# Mutating a minibinder against a Ruminococcus pyridoxamine 5'-phosphate oxidase family protein

Target, a pyridoxamine 5'-phosphate oxidase family protein from Ruminococcus (possibly a single domain of it): MTEIFEVKLRELFDRLGESRIMVLATGDGSRISARSMSVVIYDNKFCFQTDRTFMKYRQLMMNKNAALCCENISVEGTAEEIGRPVENEKFRRLYKKHFEGSYKAYSELKNEVVFRLTPKLIKMWIYENGLPYTEIYDIENKEYKKIRQEIQKGE

Starting minibinder, 91 residues: SERAELQRLLQQFVALALAGDTDAAIAVGRELLQKAQNEPEFFEIMRKLAADEPLTPEEQEMAAGPGGKLSPENEEKLSQFVKEHIQDSFR

The predicted pose of the binder on its target:
Amino acid sequence: MTEIFEVKLRELFDRLGESRIMVLATGDGSRISARSMSVVIYDNKFCFQTDRTFMKYRQLMMNKNAALCCENISVEGTAEEIGRPVENEKFRRLYKKHFEGSYKAYSELKNEVVFRLTPKLIKMWIYENGLPYTEIYDIENKEYKKIRQEIQKGE
Amino acid sequence: SERAELQRLLQQFVALALAGDTDAAIAVGRELLQKAQNEPEFFEIMRKLAADEPLTPEEQEMAAGPGGKLSPENEEKLSQFVKEHIQDSFR
């Protein structure tokens, strides 16, 4: 079971690639907000930069639980501040490579910081041979499941 | 070209924002930022508007078209629009 999980997780991150535009959802217990983010992906983690004065920064300081999504992929996990964009070499290289405009405009600003979201749960809605499935990557428990979805509108 | 498309989107964003067409201006501004991920000069204009920094003559021409210039009043309206609706996108 753990061997299957590790293989599936590796395959998942190979499909995700090094960068994506993803929606980040944040909350503080009363307000929930979401917006598109330029995300770089490495070491099985999702990294992005932002400004310390933004609402999303304040929300993450109050509640590190956050979600990312794009296409048919959803990610739930926890975000931690890991320092300055220009002081995190792997982040800097990938962000400059994939988001050079944002890098040049923002990465050296004094209030710009990097968050690293560590996933706890990843889900994907997929079709195989016309049949719908949900793939579930339970990272905390190191479990992979592929569940046939019940669709009651088919003939 | 991609630069020509980005200049067109920038000018469209400016026109919509100054006309008060808020939902359309937001949509175009976000499309501009998404497509300009590798074009730092377009991000610099948006950063300056969010930071109340003056645009250079070259940046004003990019935003307003050839021979174009933004009045101080219009540049302030754009700055306010970017602060309220755009700057929290993609970072």
């Amino acid at each position: 079971m753990t061997e299957i999980f590790e293989v599936k997780l590796r395959e998942l991150f190979d499909r995700l690639g090094e960068s994506r535009i993803m929606v980040l959802a944040t909350g503080d217990g009363s307000r929930i907000s979401a917006r598109s983010m330029s995300v770089v992906i490495y070491d099985n983690k999702f990294c992005f930069q932002t400004d310390r004065t933004f609402m999303k920064y304040r929300q993450l300081m109050m509640n590190k639980n956050a979600a990312l999504c794009c296409e048919n992929i959803s990610v739930e996990g926890t975000a931690e501040e890991i320092g300055r964009p220009v002081e995190n070499e792997k982040f800097r290289r990938l962000y400059k490579k994939h988001f050079e405009g944002s890098y040049k405009a923002y990465s050296e600003l004094k209030n710009e910081v990097v968050f690293r979201l560590t996933p706890k749960l990843i889900k994907m809605w997929i079709y195989e041979n016309g049949l719908p499935y949900t793939e579930i990557y339970d990272i905390e428990n190191k479990e992979y499941k592929k569940i046939r979805q019940e669709i009651q509108k088919g003939e | 070209s991609e630069r020509a498309e980005l200049q067109r989107l920038l000018q469209q964003f400016v026109a919509l924002a100054l006309a008060g067409d808020t939902d359309a201006a937001i949509a175009v501004g976000r499309e501009l930022l998404q497509k300009a991920q590798n074009e730092p000069e377009f991000f610099e204009i948006m950063r300056k508007l969010a930071a109340d920094e003056p645009l250079t003559p070259e940046e004003q021409e990019m935003a307003a078209g050839p021979g174009g210039k933004l009045s101080p009043e219009n540049e302030e309206k754009l700055s306010q629009f970017v602060k309220e609706h755009i700057q929290d996108s993609f970072r």

The site on the target included strand residues such as Ile21, Ser36, Ser38, Asp51 and Glu112, the loop residue Phe54, and helical residues such as Lys56 and those from Glu100 to Tyr106. The binder faced it with its second and third helices and its C-terminal loop.

All structures and effects on binding described here were predicted, not measured, and are presumably reasonable guesses. Each round mutated the template, meaning the best binder so far, and was compared with it.

## Round 1: Phe90→Ser

Computed binding went down with Phe90→Ser. In the binder's C-terminal loop, Phe90 had packed against target Ile21 and Ser36, while its backbone hydrogen-bonded to those of target Ser36 and Ser38. The variant could not be placed reliably. Serine offers the same backbone groups, so the missing ring was the likely cause.

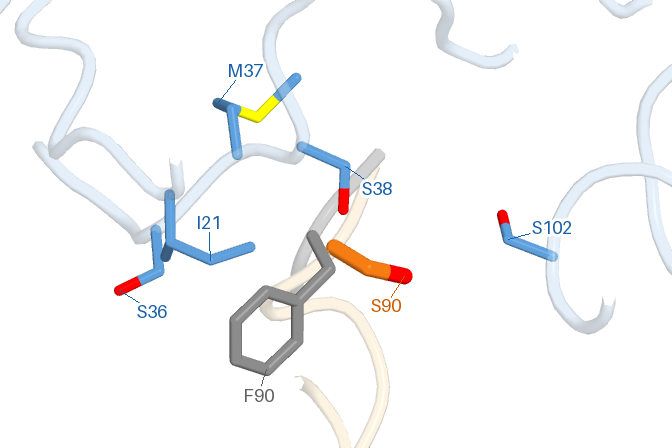
Phe90→Ser near target Ile21, Ser36 and Ser38, with the old side chain gray, the new one orange and target residues blue. Only one of the repeated predictions is pictured each time, with dashes for its possible hydrogen bonds; the text counts only contacts that most of the models share.

## Round 2: Phe90→His

Phe90→His left computed binding about level, and the template was retained. His90 kept the packing on target Ile21 and the backbone bond to Ser36, but lost the packing on Ser36 and the bond to Ser38. Elsewhere, binder Gln34 settled against target Ile21, and binder Asp88 formed a salt bridge with target Arg35. A flat ring, even a polar one, appeared sufficient here.

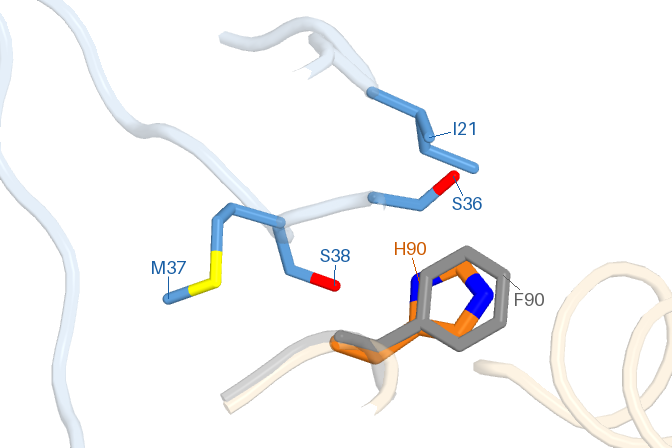
Phe90→His beside target Ile21, Ser36 and Ser38.

## Round 3: Arg91→Leu

With Arg91→Leu, computed binding fell. Arg91, the binder's last residue, had formed salt bridges with target Asp51 and Glu112, packed on Phe54 and Tyr106, and hydrogen-bonded through its backbone to Thr50 and Lys56. No dependable pose emerged for the variant. Leucine can pack, but it probably left the acidic residues without a partner.

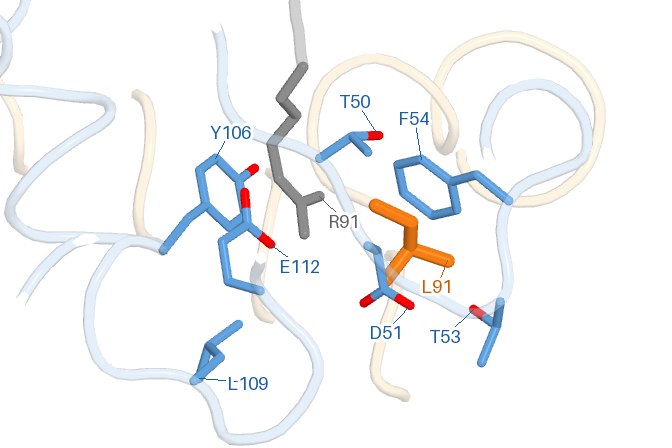
Arg91→Leu laid onto the earlier design's pose, with target Asp51, Phe54, Tyr106 and Glu112.

## Round 4: Gln37→Met + Arg47→Ala

Gln37→Met + Arg47→Ala lowered computed binding. Gln37, in the binder's second helix, had hydrogen-bonded to target Ser38, packed on Phe99 and made backbone bonds with Glu100 and Gly101. Arg47, in the third helix, had rested on target Ala105 and Tyr106. The variant's placement was uncertain, and either losing the amide or shortening the arginine could have been responsible.

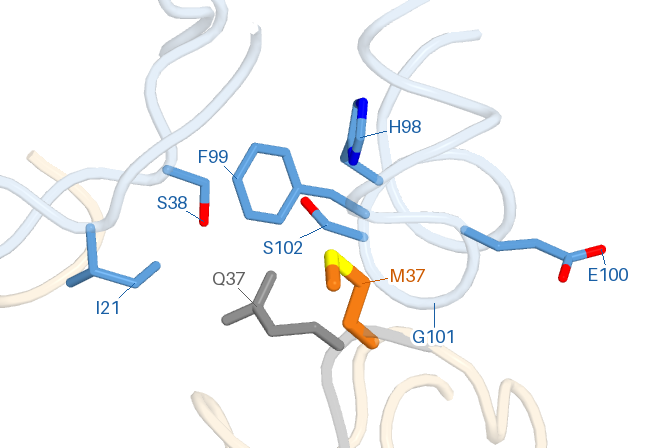
Gln37→Met laid onto the earlier design's pose, near target Ser38, Phe99, Glu100 and Gly101.

## Round 5: Pro40→Arg

Computed binding dropped after Pro40→Arg. At the start of the binder's third helix, the compact proline had lain against target Gly101 and Lys104. The variant had no well-defined pose. A long cationic side chain may have fitted poorly so close to the target backbone and a lysine, and proline's rigidity was also lost.

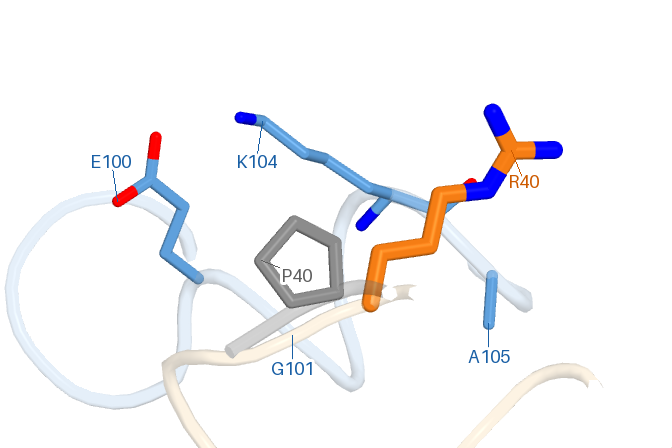
Pro40→Arg next to target Gly101 and Lys104.

## Round 6: Gln37→Met

On its own, Gln37→Met also sent computed binding down, so it was enough for a loss without the Arg47 mutation of round 4. Again the binder's position was unresolved. Methionine is close to glutamine in size but lacks its amide, which suggested that the hydrogen bond to target Ser38 mattered.

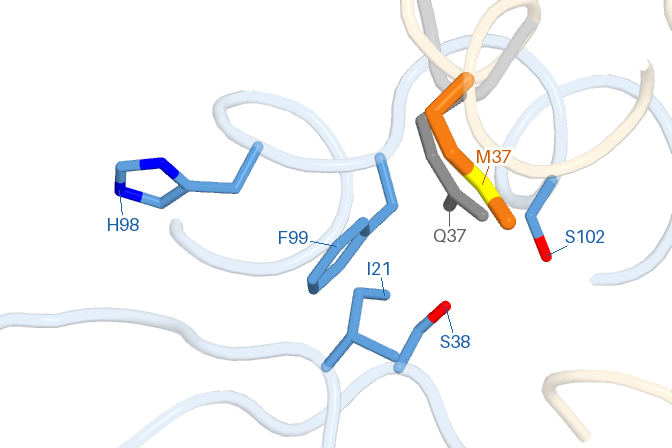
Gln37→Met near target Ser38, His98 and Phe99.

## Round 7: Arg91→Asn

Arg91→Asn reduced computed binding and gave no trustworthy pose. Asparagine is polar but short and neutral, so it could not replace the salt bridges to target Asp51 and Glu112. Polarity alone seemed insufficient.

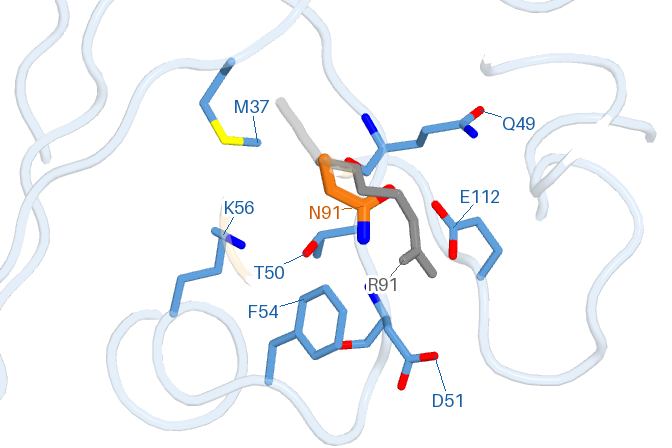
Arg91→Asn laid onto the earlier design's pose, with target Asp51, Phe54 and Glu112.

## Round 8: Phe43→Asn + Arg91→Val

For Phe43→Asn + Arg91→Val, computed binding went down. Phe43, in the binder's third helix, had covered target Gly101, Ser102 and Tyr106. The pair removed both this nonpolar cover and the charge of Arg91, and the complex could not be modelled with confidence. Their separate contributions were unknown.

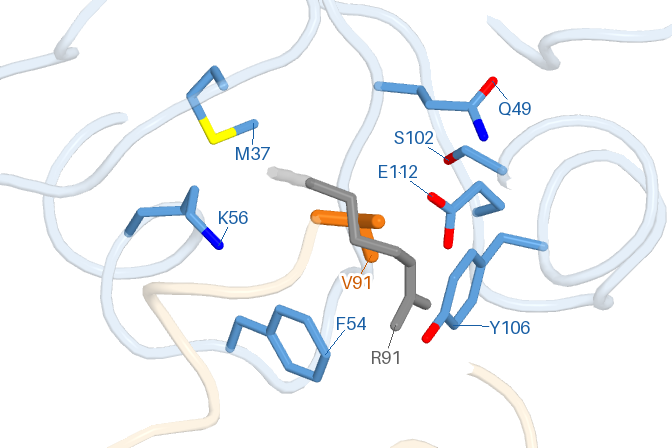
Arg91→Val among target Phe54, Lys56, Tyr106 and Glu112.

## Round 9: Arg91→Pro

Computed binding declined with Arg91→Pro, and no reliable pose was found. Proline constrains the backbone, but the earlier substitutions pointed to a simpler explanation: it too lacked the reach and charge to pair with target Asp51 and Glu112.

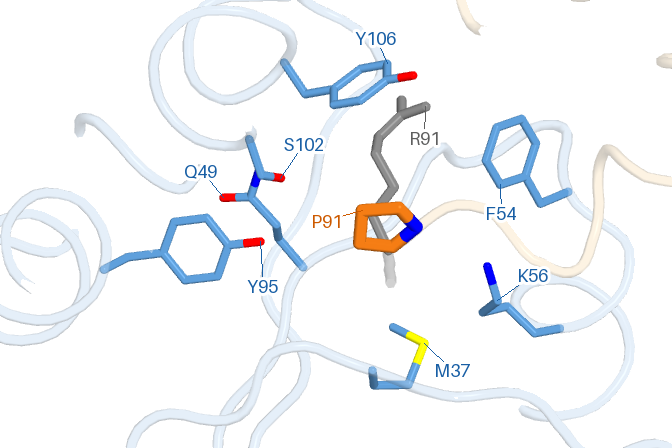
Arg91→Pro near target Phe54, Lys56 and Tyr106.

## Round 10: Phe43→Met

Phe43→Met raised computed binding, and the variant became the template. Met43 kept the packing on target Gly101, Ser102 and Tyr106 and extended it to Ala105. Binder Gln37 gained a backbone bond with target Ser102, and binder Asp88 a salt bridge with target Arg35. The flexible nonpolar chain may have followed this helical surface more closely than a rigid ring.

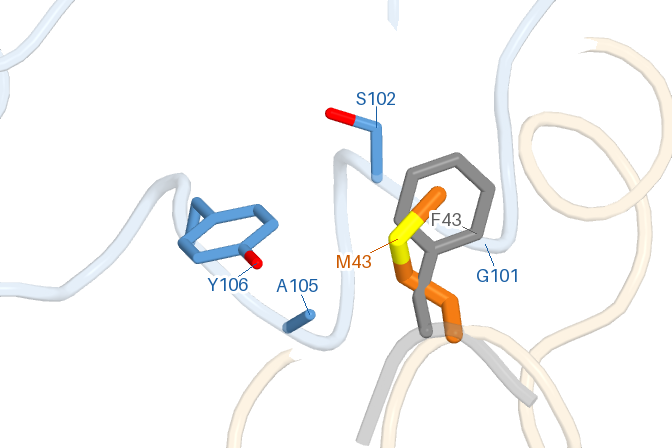
Phe43→Met against target Gly101, Ser102, Ala105 and Tyr106.

## Round 11: Gln34→His + Glu39→Arg

Computed binding went down with Gln34→His + Glu39→Arg. In the binder's second helix, Gln34 had only grazed target Ile21, whereas His34 packed against it. Binder loop position 39 just brushed target Gly101 before and after. These contacts did not explain the loss, which could not be assigned to either mutation.

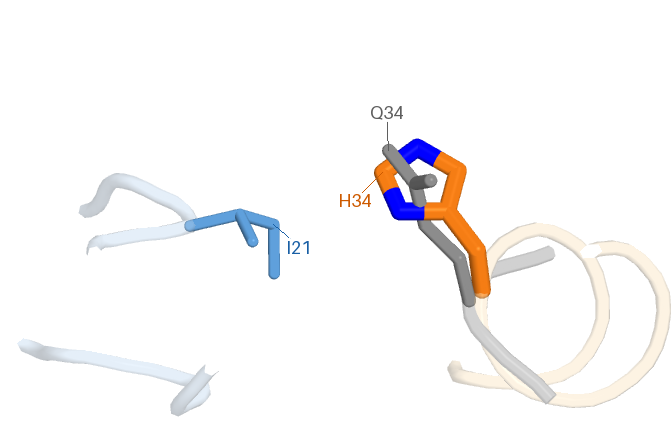
Gln34→His beside target Ile21.

## Round 12: Met43→Asn

Met43→Asn caused a steep fall in computed binding. The methionine had spanned target Gly101, Ser102, Ala105 and Tyr106, and without it the pose became uncertain. Since both phenylalanine and methionine had packed here, asparagine was probably too short and too polar for the patch.

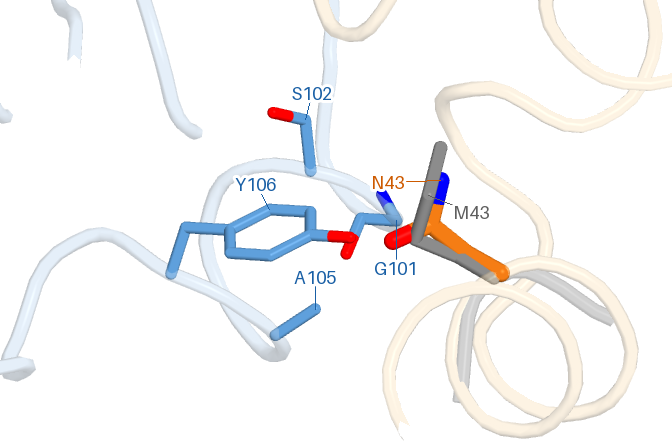
Met43→Asn laid onto the earlier design's pose, facing target Gly101, Ser102, Ala105 and Tyr106.

## Round 13: Phe90→Arg

After Phe90→Arg, computed binding dropped sharply, and the binder had no clear placement. Arginine has ample bulk, but it is flexible and charged, a poor match for target Ile21. Together with the serine and histidine variants, this suggested a preference for an aromatic ring at binder position 90.

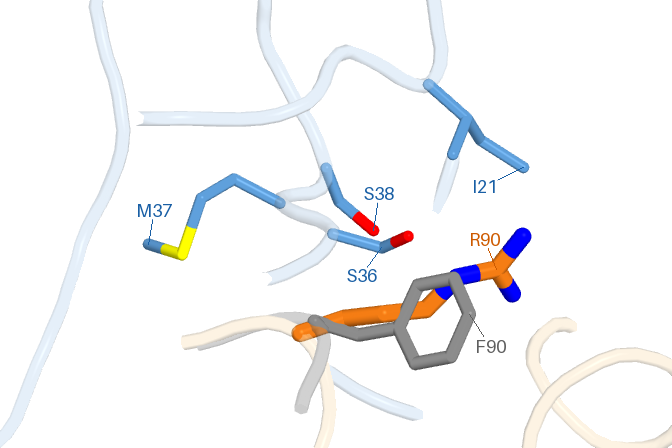
Phe90→Arg near target Ile21, Ser36 and Ser38.

## Round 14: Gln34→Arg

Computed binding went up with Gln34→Arg, which was carried forward. The glutamine had made only glancing contact with target Ile21, and the arginine had no persistent target contact at this stage. Direct contacts therefore did not account for the gain.

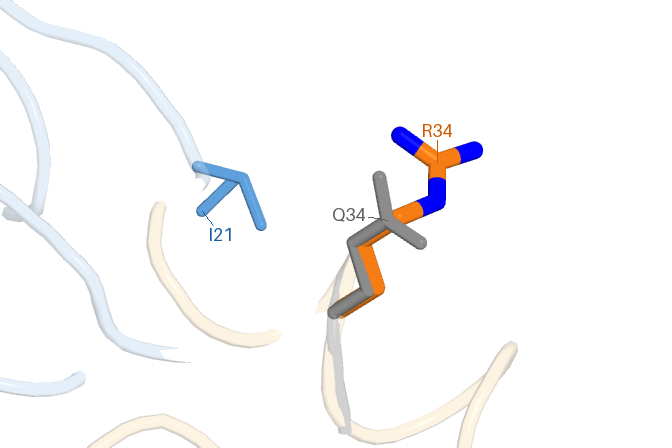
Gln34→Arg with target Ile21.

## Round 15: Arg30→Leu + Leu33→Ala

Arg30→Leu + Leu33→Ala increased computed binding, and both mutations entered the template. Neither position, both in the binder's second helix, touched the target consistently before or after. Binder Phe90 even lost its backbone bond with target Ser38. An effect on the binder's own packing was possible, but the interface offered no explanation, and neither mutation was tested alone.

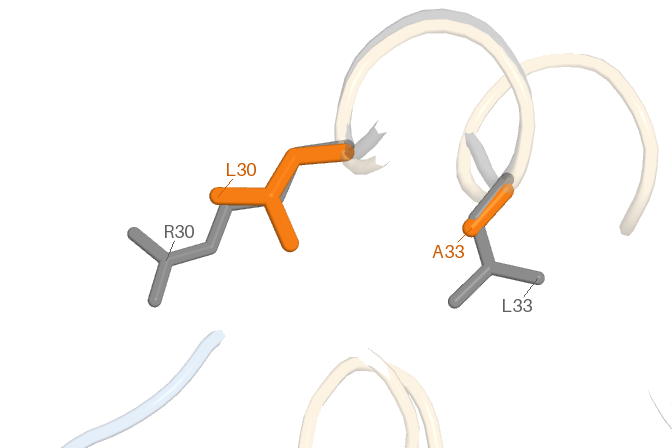
Arg30→Leu + Leu33→Ala, with no target residue close enough to be drawn.

## Round 16: Arg91→Trp

Computed binding fell heavily with Arg91→Trp, and the pose could not be established. Tryptophan might have packed against target Phe54 and Tyr106, but it offered no charge for Asp51 and Glu112. Size and aromatic surface apparently could not substitute for the salt bridges.

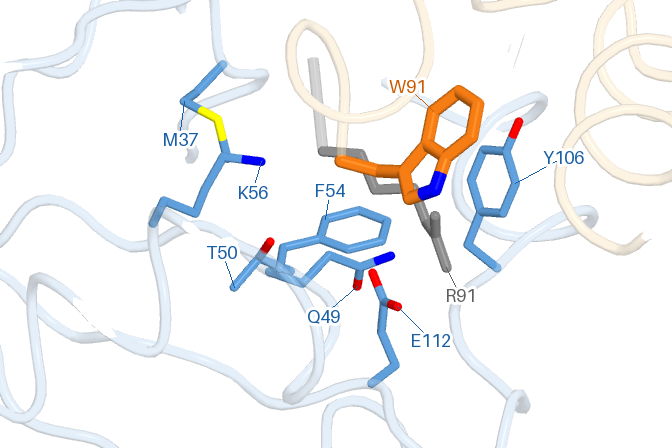
Arg91→Trp among target Phe54, Tyr106 and Glu112.

## Round 17: Ala50→Gly + Gln87→Ala

With Ala50→Gly + Gln87→Ala, computed binding rose, and the pair was kept. Position 50, in the binder's third helix, had no lasting target contact in either form. In the C-terminal loop, Gln87 had packed on target Phe54, which Ala87 only skimmed. That packing thus seemed dispensable, although the contacts revealed neither the reason for the gain nor which mutation produced it.

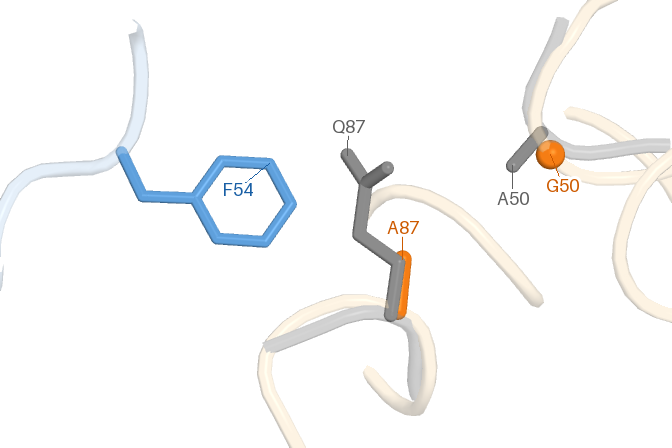
Ala50→Gly + Gln87→Ala, shown with target Phe54.

## Round 18: Arg47→His + Arg91→Gln

Arg47→His + Arg91→Gln brought computed binding far down and left the pose undetermined. The binder's Arg47 had packed on target Ala105 and Tyr106, and its Arg91 had paired with Asp51 and Glu112. Losing the charge at position 91 was a plausible cause given the earlier rounds, but the share due to His47 could not be separated.

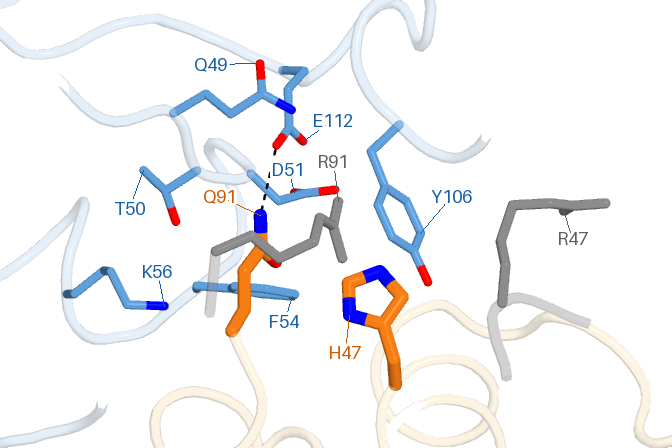
Arg47→His + Arg91→Gln, with target Asp51, Phe54, Tyr106 and Glu112.

## Final design

The best design, from round 17, carried Arg30→Leu + Leu33→Ala + Gln34→Arg + Phe43→Met + Ala50→Gly + Gln87→Ala.

Final sequence: SERAELQRLLQQFVALALAGDTDAAIAVGLELARKAQNEPEFMEIMRKLGADEPLTPEEQEMAAGPGGKLSPENEEKLSQFVKEHIADSFR

Its computed binding was far above that of the starting design, and its interface was predicted with confidence. In this model, binder Arg34 packed on target Ile21, binder Asn38 hydrogen-bonded to the backbone of target Glu100, and binder Asp88 formed salt bridges with target Arg35 and Lys56.

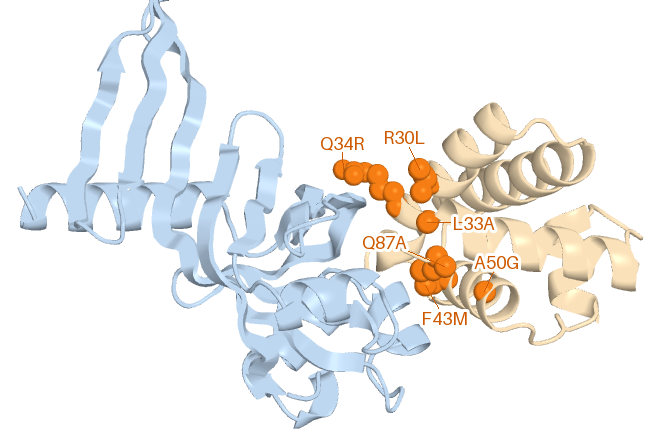
The final complex, with the target pale blue, the binder pale orange and the side chains that differ from the start as orange spheres.

## What the target favored

In the binder's C-terminal loop, the predictions favored arginine at position 91, pairing with target Asp51 and Glu112 and packing on Phe54 and Tyr106. Every variant that put a neutral residue there had lower computed binding. Position 90 suited an aromatic ring, phenylalanine or histidine, against target Ile21, with its backbone bonded to Ser36. Serine and arginine were disfavored there. Binder Asp88 complemented nearby basic target residues but was never varied.

In the binder's helices, the predictions favored Gln37 for hydrogen bonding to target Ser38, the compact Pro40 against Gly101 and Lys104, and a sizeable nonpolar residue at position 43, preferably methionine, over Gly101, Ala105 and Tyr106. They argued against Met37, Arg40 and Asn43. Binder Arg47 lay on the same target helix, though it was never mutated alone.

Further computed gains came from Arg34 and from the paired mutations Leu30 + Ala33 and Gly50 + Ala87, at or beyond the edge of the interface, for reasons the contacts left open.